Single-residue variants of a minibinder against Cmr5

The binder covers a mostly helical surface of Cmr5, a CRISPR type III-B/RAMP module-associated protein from Thermoprotei. This surface runs along the target's C-terminal helix and takes in parts of two other helices, mixing aromatic and aliphatic side chains with charged ones. All structures and effects on binding described here are computed, and none has been tested experimentally.

Target sequence: MEEKLLLYSVLECINQITSKCGSSTDIVKKVRSRARSIPSYSFTKGLVYSLVYIASRSSKDLVETGLKAQKCEEVINEIIMKKEVGNEEKSYAIYGAILLYIAKKLNIVNGNRFDDIIRDITKSPVAEIKMWSVLDWFKRFVEAYIRERE

Starting minibinder, 93 residues: SIVEKLNIKIYDDDTAETLEKKIRALKRVFKKEARKAMKKMDPGSPKYQILKQAIIGLEMQSKDLSPDSAQELLAQAKYLRYLYRETMSQALN

The two are predicted to dock like this:
């Protein structure tokens, strides 16, 4: 049950990224890059480090859209509509918001604000262990579904 | 102690192959000791749930997670050791 929900949620978000942003655009390629590179920060320095890093390259408010959304489509739409946010910043926001969206769906975290999530993870090594699976599977799906041009 | 069983020695010059074996050993030892401890716990207790959820999270992980270098693998092994030891400590204390 929980594994199926993880995989379905990751696939939902991948499909929304490609349908809303296009399959080979600059923003999609940047999201792919975040998904491939940022897990290493979590695996070596911890999940809190990675989440703070993501927020620093975007904003807490944009990343928090993941905690409020009922569907991954809402996360993607909210972020891509920001007129004065560049694609680099959007890519960090999309990646971070998707992680929190999935974390919320899997009941790994309980908070509605970025600061609450940081506190939850700091207090719970279990939350971090479970999020490693999310990071890993999202990376695998991005590599399979979002290809660089050959 | 149980937590000390998770203190597998990790050396700076361990090869990637050795580190992968140690990571597998950490996972195996954690699951074994967590399940053994859970048999002595009330299934409704928060401490039981800590161990149960950690095992679920561990079993959801991809087995093909491979870092790009021995240095990255070294850091991952040390951090994984820390996480498993902290999780066990919270459940036992």
């Amino acid at each position: 049950m929980e594994e199926k929900l993880l995989l379905y949620s990751v696939l939902e978000c991948i499909n929304q990224i490609t349908s809303k942003c296009g399959s080979s655009t600059d923003i999609v390629k940047k999201v792919r890059s975040r998904a491939r590179s940022i897990p290493s920060y979590s695996f070596t320095k911890g999940l809190v480090y990675s989440l703070v890093y993501i927020a620093s390259r975007s904003s807490k408010d944009l990343v928090e859209t993941g905690l409020k959304a009922q569907k991954c489509e809402e996360v993607i739409n909210e972020i891509i509509m920001k007129k004065e946010v560049g694609n680099e910043e959007k890519s960090y926001a999309i990646y971070g918001a998707i992680l929190l969206y999935i974390a919320k769906k899997l009941n790994i975290v309980n908070g509605n604000r970025f600061d609450d999530i940081i506190r939850d993870i700091t207090k719970s090594p279990v939350a971090e262990i479970k999020m490693w699976s999310v990071l890993d599977w999202f990376k695998r799906f991005v590599e399979a579904y979002i290809r660089e041009r050959e | 102690s149980i937590v000390e069983k998770l203190n597998i020695k990790i050396y700076d010059d361990d090869t990637a192959e050795t580190l992968e074996k140690k990571i597998r050993a950490l996972k195996r030892v954690f699951k074994k000791e967590a399940r053994k401890a859970m048999k002595k716990m009330d299934p409704g207790s928060p401490k039981y749930q800590i161990l149960k959820q950690a095992i679920i999270g561990l079993e959801m992980q991809s087995k093909d997670l491979s870092p790009d270098s021995a240095q990255e693998l070294l850091a991952q092994a040390k951090y994984l050791r820390y996480l498993y030891r902290e999780t066990m400590s919270q459940a036992l204390n």

Each variant carries one binder edit and is compared with the template, the best design up to that point.

Once p.Ser62Pro is made, the binder is predicted to grip the target far more tightly than the starting template does. In the loop between binder helices 3 and 4, serine hydrogen-bonds to target Asp136 and Arg140 and touches Trp137. Proline gives up those bonds but rests against all three residues, and its ring may also steady the loop. The edit is carried forward.

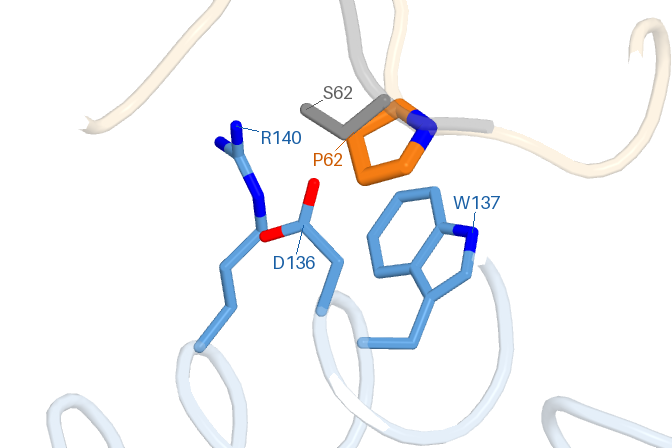
The p.Ser62Pro edit, with the old side chain in gray, the new one in orange and target Asp136, Trp137 and Arg140 in blue. In every panel, a dashed line is a polar contact in that particular model; some don't hold up in repeat predictions, and the text doesn't count them.

With p.Ile56Trp in place, predicted binding falls sharply. Isoleucine in binder helix 3 touches only target Glu2, whereas tryptophan also reaches Glu3, Leu6 and Lys130. The wider contact brings no benefit, perhaps because a bulky ring suits this largely charged patch poorly.

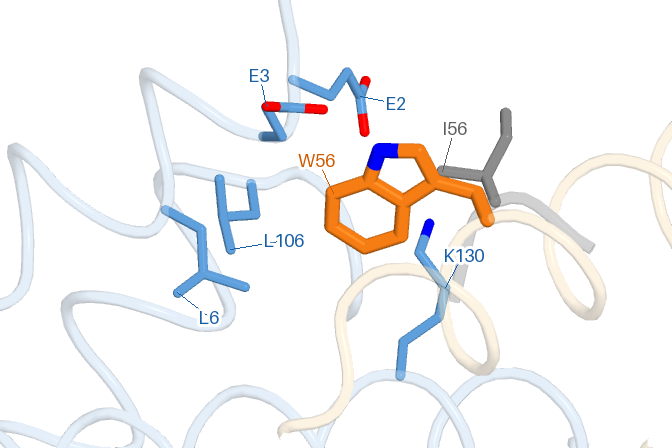
The p.Ile56Trp edit beside target Glu2, Glu3, Leu6 and Lys130.

The p.Gln53Arg edit likely makes a far looser binder than the template, by prediction. Glutamine in helix 3 hydrogen-bonds to target Lys130. Arginine would bring a positive charge near that lysine, but the variant cannot be placed reliably on the target, so repulsion is only a conjecture.

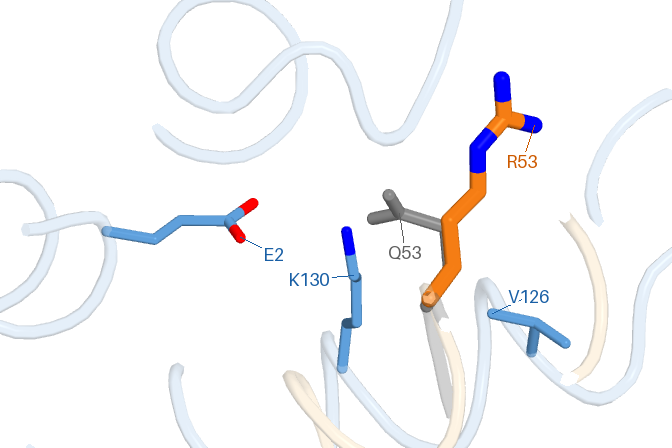
The p.Gln53Arg edit with target Glu2, Val126 and Lys130.

The p.Gln61Asn variant is expected to bind less tightly than the template. The loop glutamine lies against target Trp132 and Ser133. Asparagine keeps the backbone hydrogen bond to Ser133 and adds one from its side chain, but loses the packing, plausibly because it is one methylene shorter.

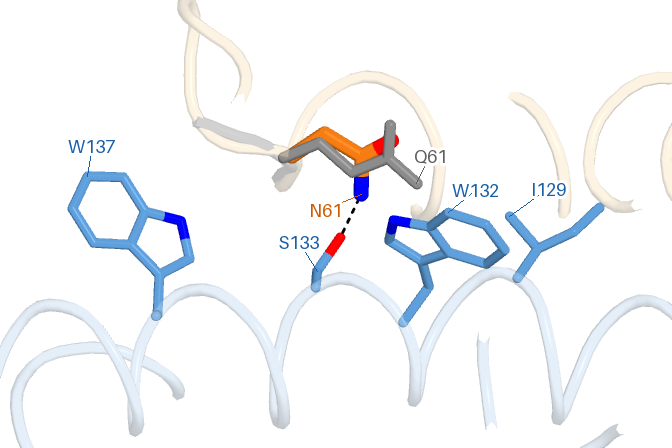
The p.Gln61Asn edit near target Ile129, Trp132, Ser133 and Trp137.

As modeled, the p.Gly57Thr variant binds far less tightly than the template. The glycine backbone in helix 3 hydrogen-bonds to target Ser133. Threonine instead meets Ile129 and Lys130, while binder Gln61 and Pro62 both lose packing contacts. A side chain here probably keeps the helix from seating closely.

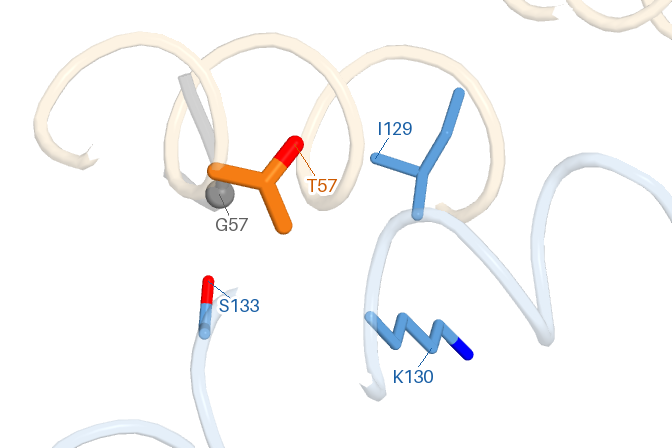
The p.Gly57Thr edit with target Ile129, Lys130 and Ser133, the old binder superimposed on the new pose.

Once p.Gln90Ser is made, the predicted grip is about as tight as the template's. Glutamine in helix 4 bonds to the backbone of target Lys123 and touches Pro125, whereas serine finds no lasting partner. New hydrogen bonds from binder Ser66 to target Lys139 and Arg140 may offset the loss. The template retains Gln90.

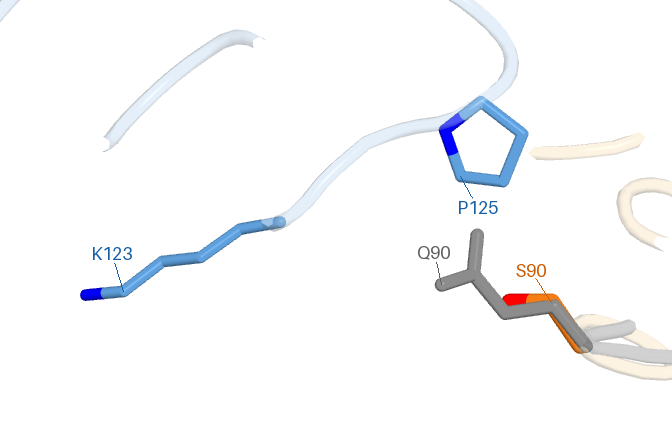
The p.Gln90Ser edit beside target Lys123 and Pro125.

With p.Glu86Arg in place, computed binding rises. This helix 4 position stays against target Pro125, and arginine adds a hydrogen bond to the backbone of Thr122. Unlike glutamate, arginine can donate to a backbone carbonyl, which may account for the gain. The edit joins the template.

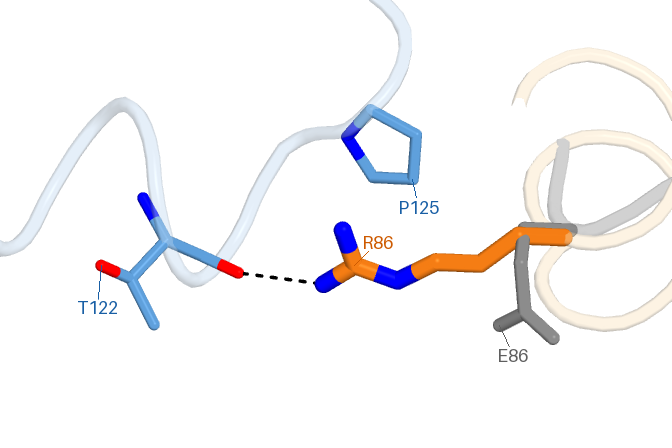
The p.Glu86Arg edit beside target Thr122 and Pro125.

The p.Pro62Thr edit is predicted to make a much looser binder than the template. Threonine hydrogen-bonds to target Asp136 and still touches Trp137, but no longer reaches Arg140, and binder Gln53 and Ile56 lose packing. As with serine, a hydroxyl seems a poor substitute for the rigid ring.

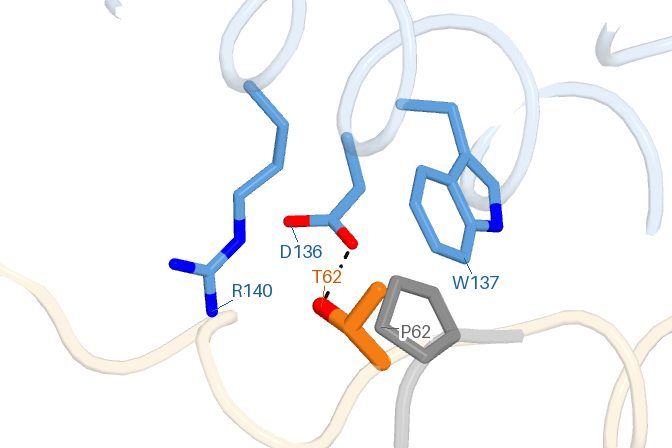
The p.Pro62Thr edit with target Asp136, Trp137 and Arg140.

The p.Tyr79Arg variant is expected to bind about as well as the template. Tyrosine in helix 4 spreads over target Phe43 through Gly46 and Trp132, and hydrogen-bonds to Glu128. Arginine covers less but still meets both aromatic residues, and its salt bridge with Glu128 may make up the difference. Tyr79 stays in the template.

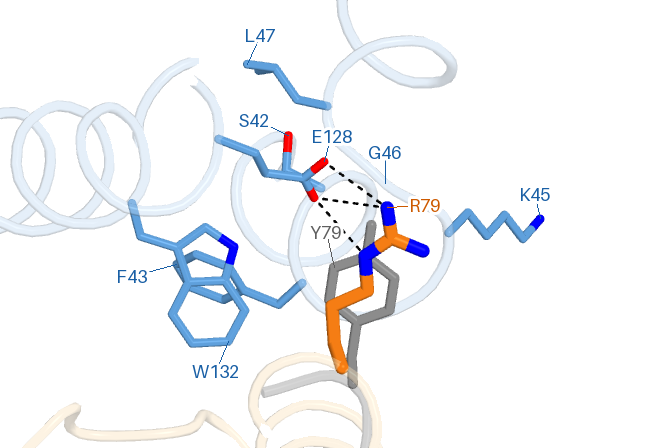
The p.Tyr79Arg edit among target Phe43, Lys45, Gly46, Glu128 and Trp132.

In the model, the p.Leu83Lys variant binds much less tightly than the template. Leucine in helix 4 nestles among target Pro125, Glu128 and Ile129. Lysine forms a salt bridge with Glu128 and reaches Trp132 but leaves Pro125, and binder Arg86 loses both its contacts. The ion pair probably cannot repay the cost of placing a charge in mostly nonpolar surroundings.

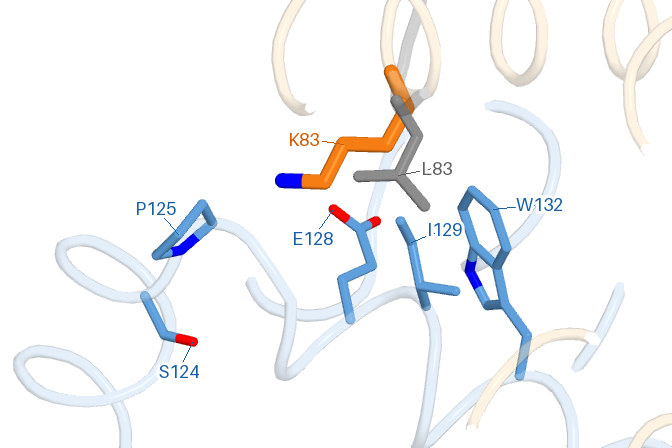
The p.Leu83Lys edit among target Pro125, Glu128, Ile129 and Trp132.

Once p.Leu83Phe is made, the binder is predicted to hold the target far more loosely than the template does. Phenylalanine keeps leucine's partners and adds target Trp132, but contacts shift elsewhere, with binder Tyr79 no longer packing against Glu128 and binder Glu72 losing its bond to Ser40. Taken with lysine, this suggests that size matters here as well as nonpolar character.

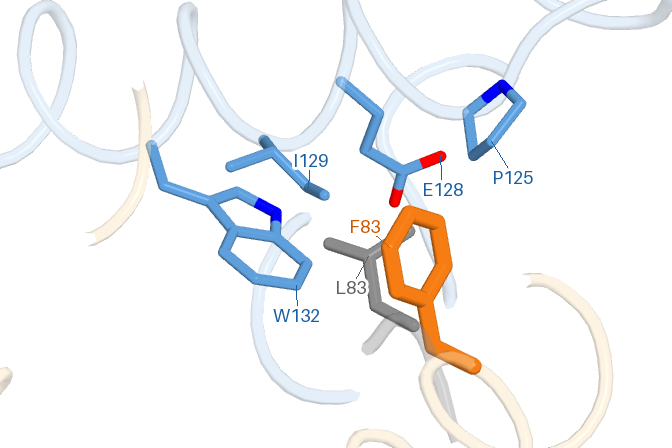
The p.Leu83Phe edit among target Pro125, Glu128, Ile129 and Trp132.

With p.Met60His in place, modeled binding drops steeply. Methionine in helix 3 spans target Glu2, Glu3, Leu6 and Lys130, and its backbone hydrogen-bonds to Trp137. Histidine retains only Glu3. Its stiff, polar ring apparently cannot fill the space as a flexible nonpolar chain does.

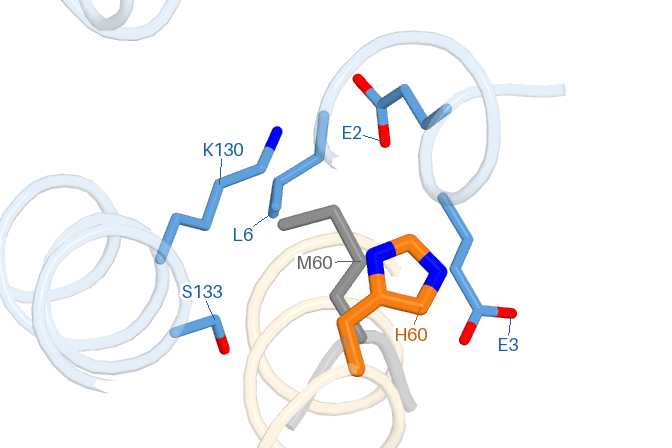
The p.Met60His edit with target Glu2, Glu3, Leu6 and Lys130.

The p.Pro62Arg edit yields a far looser predicted binder than the template. Of proline's three target partners, arginine keeps only Trp137, and the salt bridge from binder Asp68 to target Lys139 disappears. This again fits a need for a compact, rigid residue, and the like charge of target Arg140 may add a penalty.

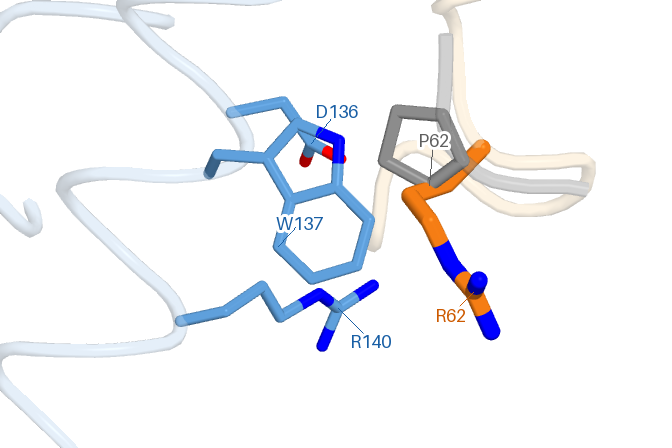
The p.Pro62Arg edit with target Asp136, Trp137 and Arg140.

The p.Leu58Trp variant is expected to bind less tightly than the template. Leucine in helix 3 sits against target Ile129, which tryptophan only grazes. The larger ring may be unable to settle into the same space.

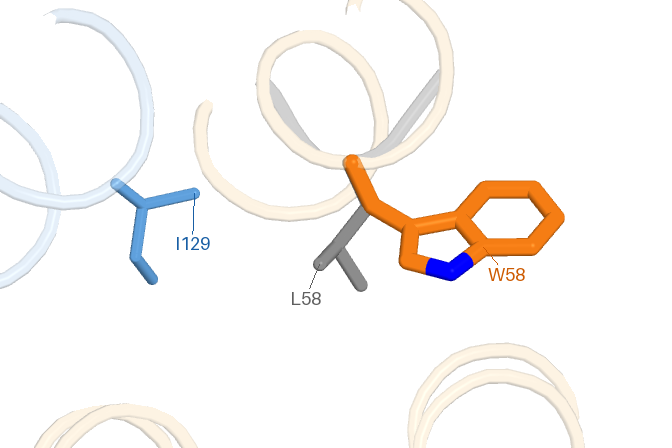
The p.Leu58Trp edit beside target Ile129.

As computed, the p.Gln53Tyr variant binds far less tightly than the template. Tyrosine still touches target Lys130 but lacks glutamine's hydrogen bond, and binder Ile56 and Leu58 lose contact with target Glu2 and Ile129, respectively. Both replacements at this position are consistent with a preference for a modest, neutral acceptor facing the lysine.

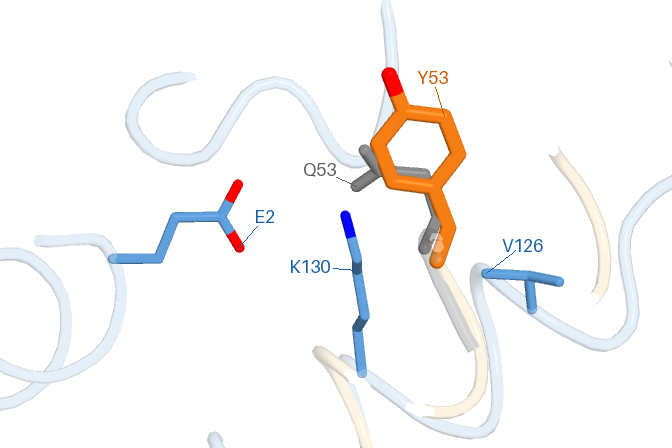
The p.Gln53Tyr edit with target Glu2, Val126 and Lys130.

Once p.Asp68Tyr is made, the binder is predicted to grip more tightly than the template does. The loop aspartate forms a salt bridge with target Lys139, whereas tyrosine lies against Asp136 and hydrogen-bonds to it. That combination may be worth more than the ion pair, although binder Leu58, Glu72 and Ala75 lose contacts, so the explanation is incomplete. The edit is carried forward.

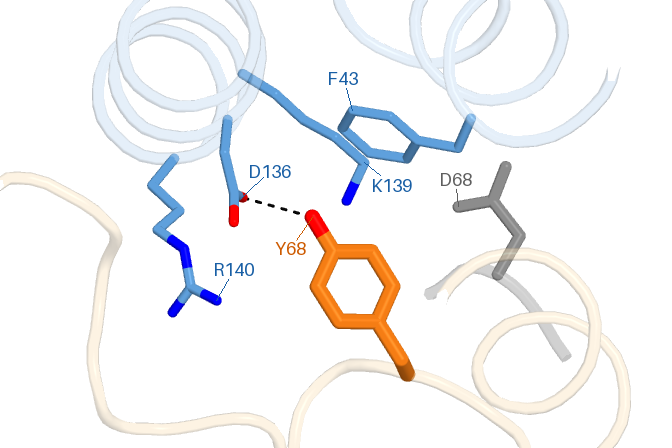
The p.Asp68Tyr edit with target Phe43, Asp136, Lys139 and Arg140, the old binder superimposed on the new pose.

With p.Gln61Phe in place, predicted binding falls. Phenylalanine preserves glutamine's contacts with target Trp132 and Ser133 and adds Asp136. The binder loop gains contacts with target Arg140, while binder Thr87 parts from Pro125 and Ile129. These mixed changes do not clearly explain the decline, and Gln61 is retained.

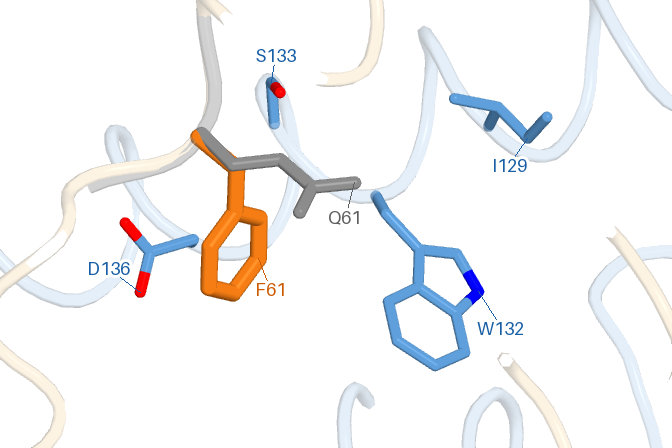
The p.Gln61Phe edit near target Ile129, Trp132, Ser133 and Asp136.

The best design of the series is p.Ser62Pro + p.Asp68Tyr + p.Glu86Arg. It is predicted to bind far more tightly than the starting design, and its interface is modeled with confidence.

Final sequence: SIVEKLNIKIYDDDTAETLEKKIRALKRVFKKEARKAMKKMDPGSPKYQILKQAIIGLEMQPKDLSPYSAQELLAQAKYLRYLYRRTMSQALN

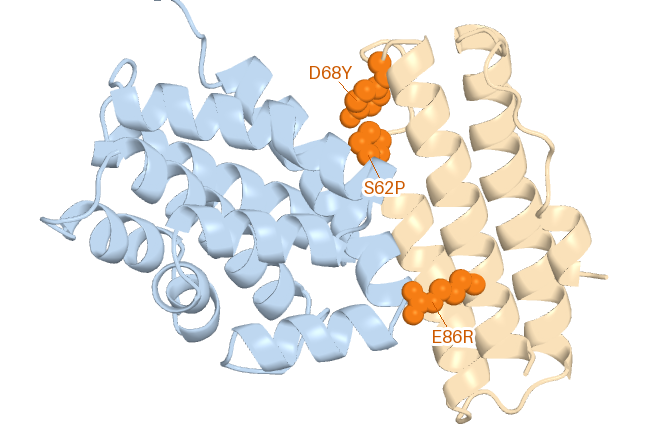
The whole final complex, with the target in pale blue, the binder in pale orange and the side chains that differ from the start as orange spheres.

The predictions favor a binder that fits closely along the target's C-terminal helix. In binder helix 3, this means a neutral acceptor at 53 for target Lys130, glycine at 57 beside Ser133, flexible methionine at 60 reaching toward Leu6, and aliphatic residues over tryptophan at 56 and 58. In the loop, they favor glutamine at 61, proline at 62 against target Asp136, Trp137 and Arg140, and tyrosine at 68 bonded to Asp136. In helix 4, they favor leucine at 83 between target Pro125 and Ile129 and arginine at 86 for the Thr122 backbone, while 79 tolerates arginine and 90 tolerates serine. The changes to avoid are added bulk at binder positions 53, 56, 57, 58 and 83, positive charge at 53, 62 and 83, and a polar ring at 60. An extra contact or hydrogen bond is often not enough when the surrounding fit is disturbed.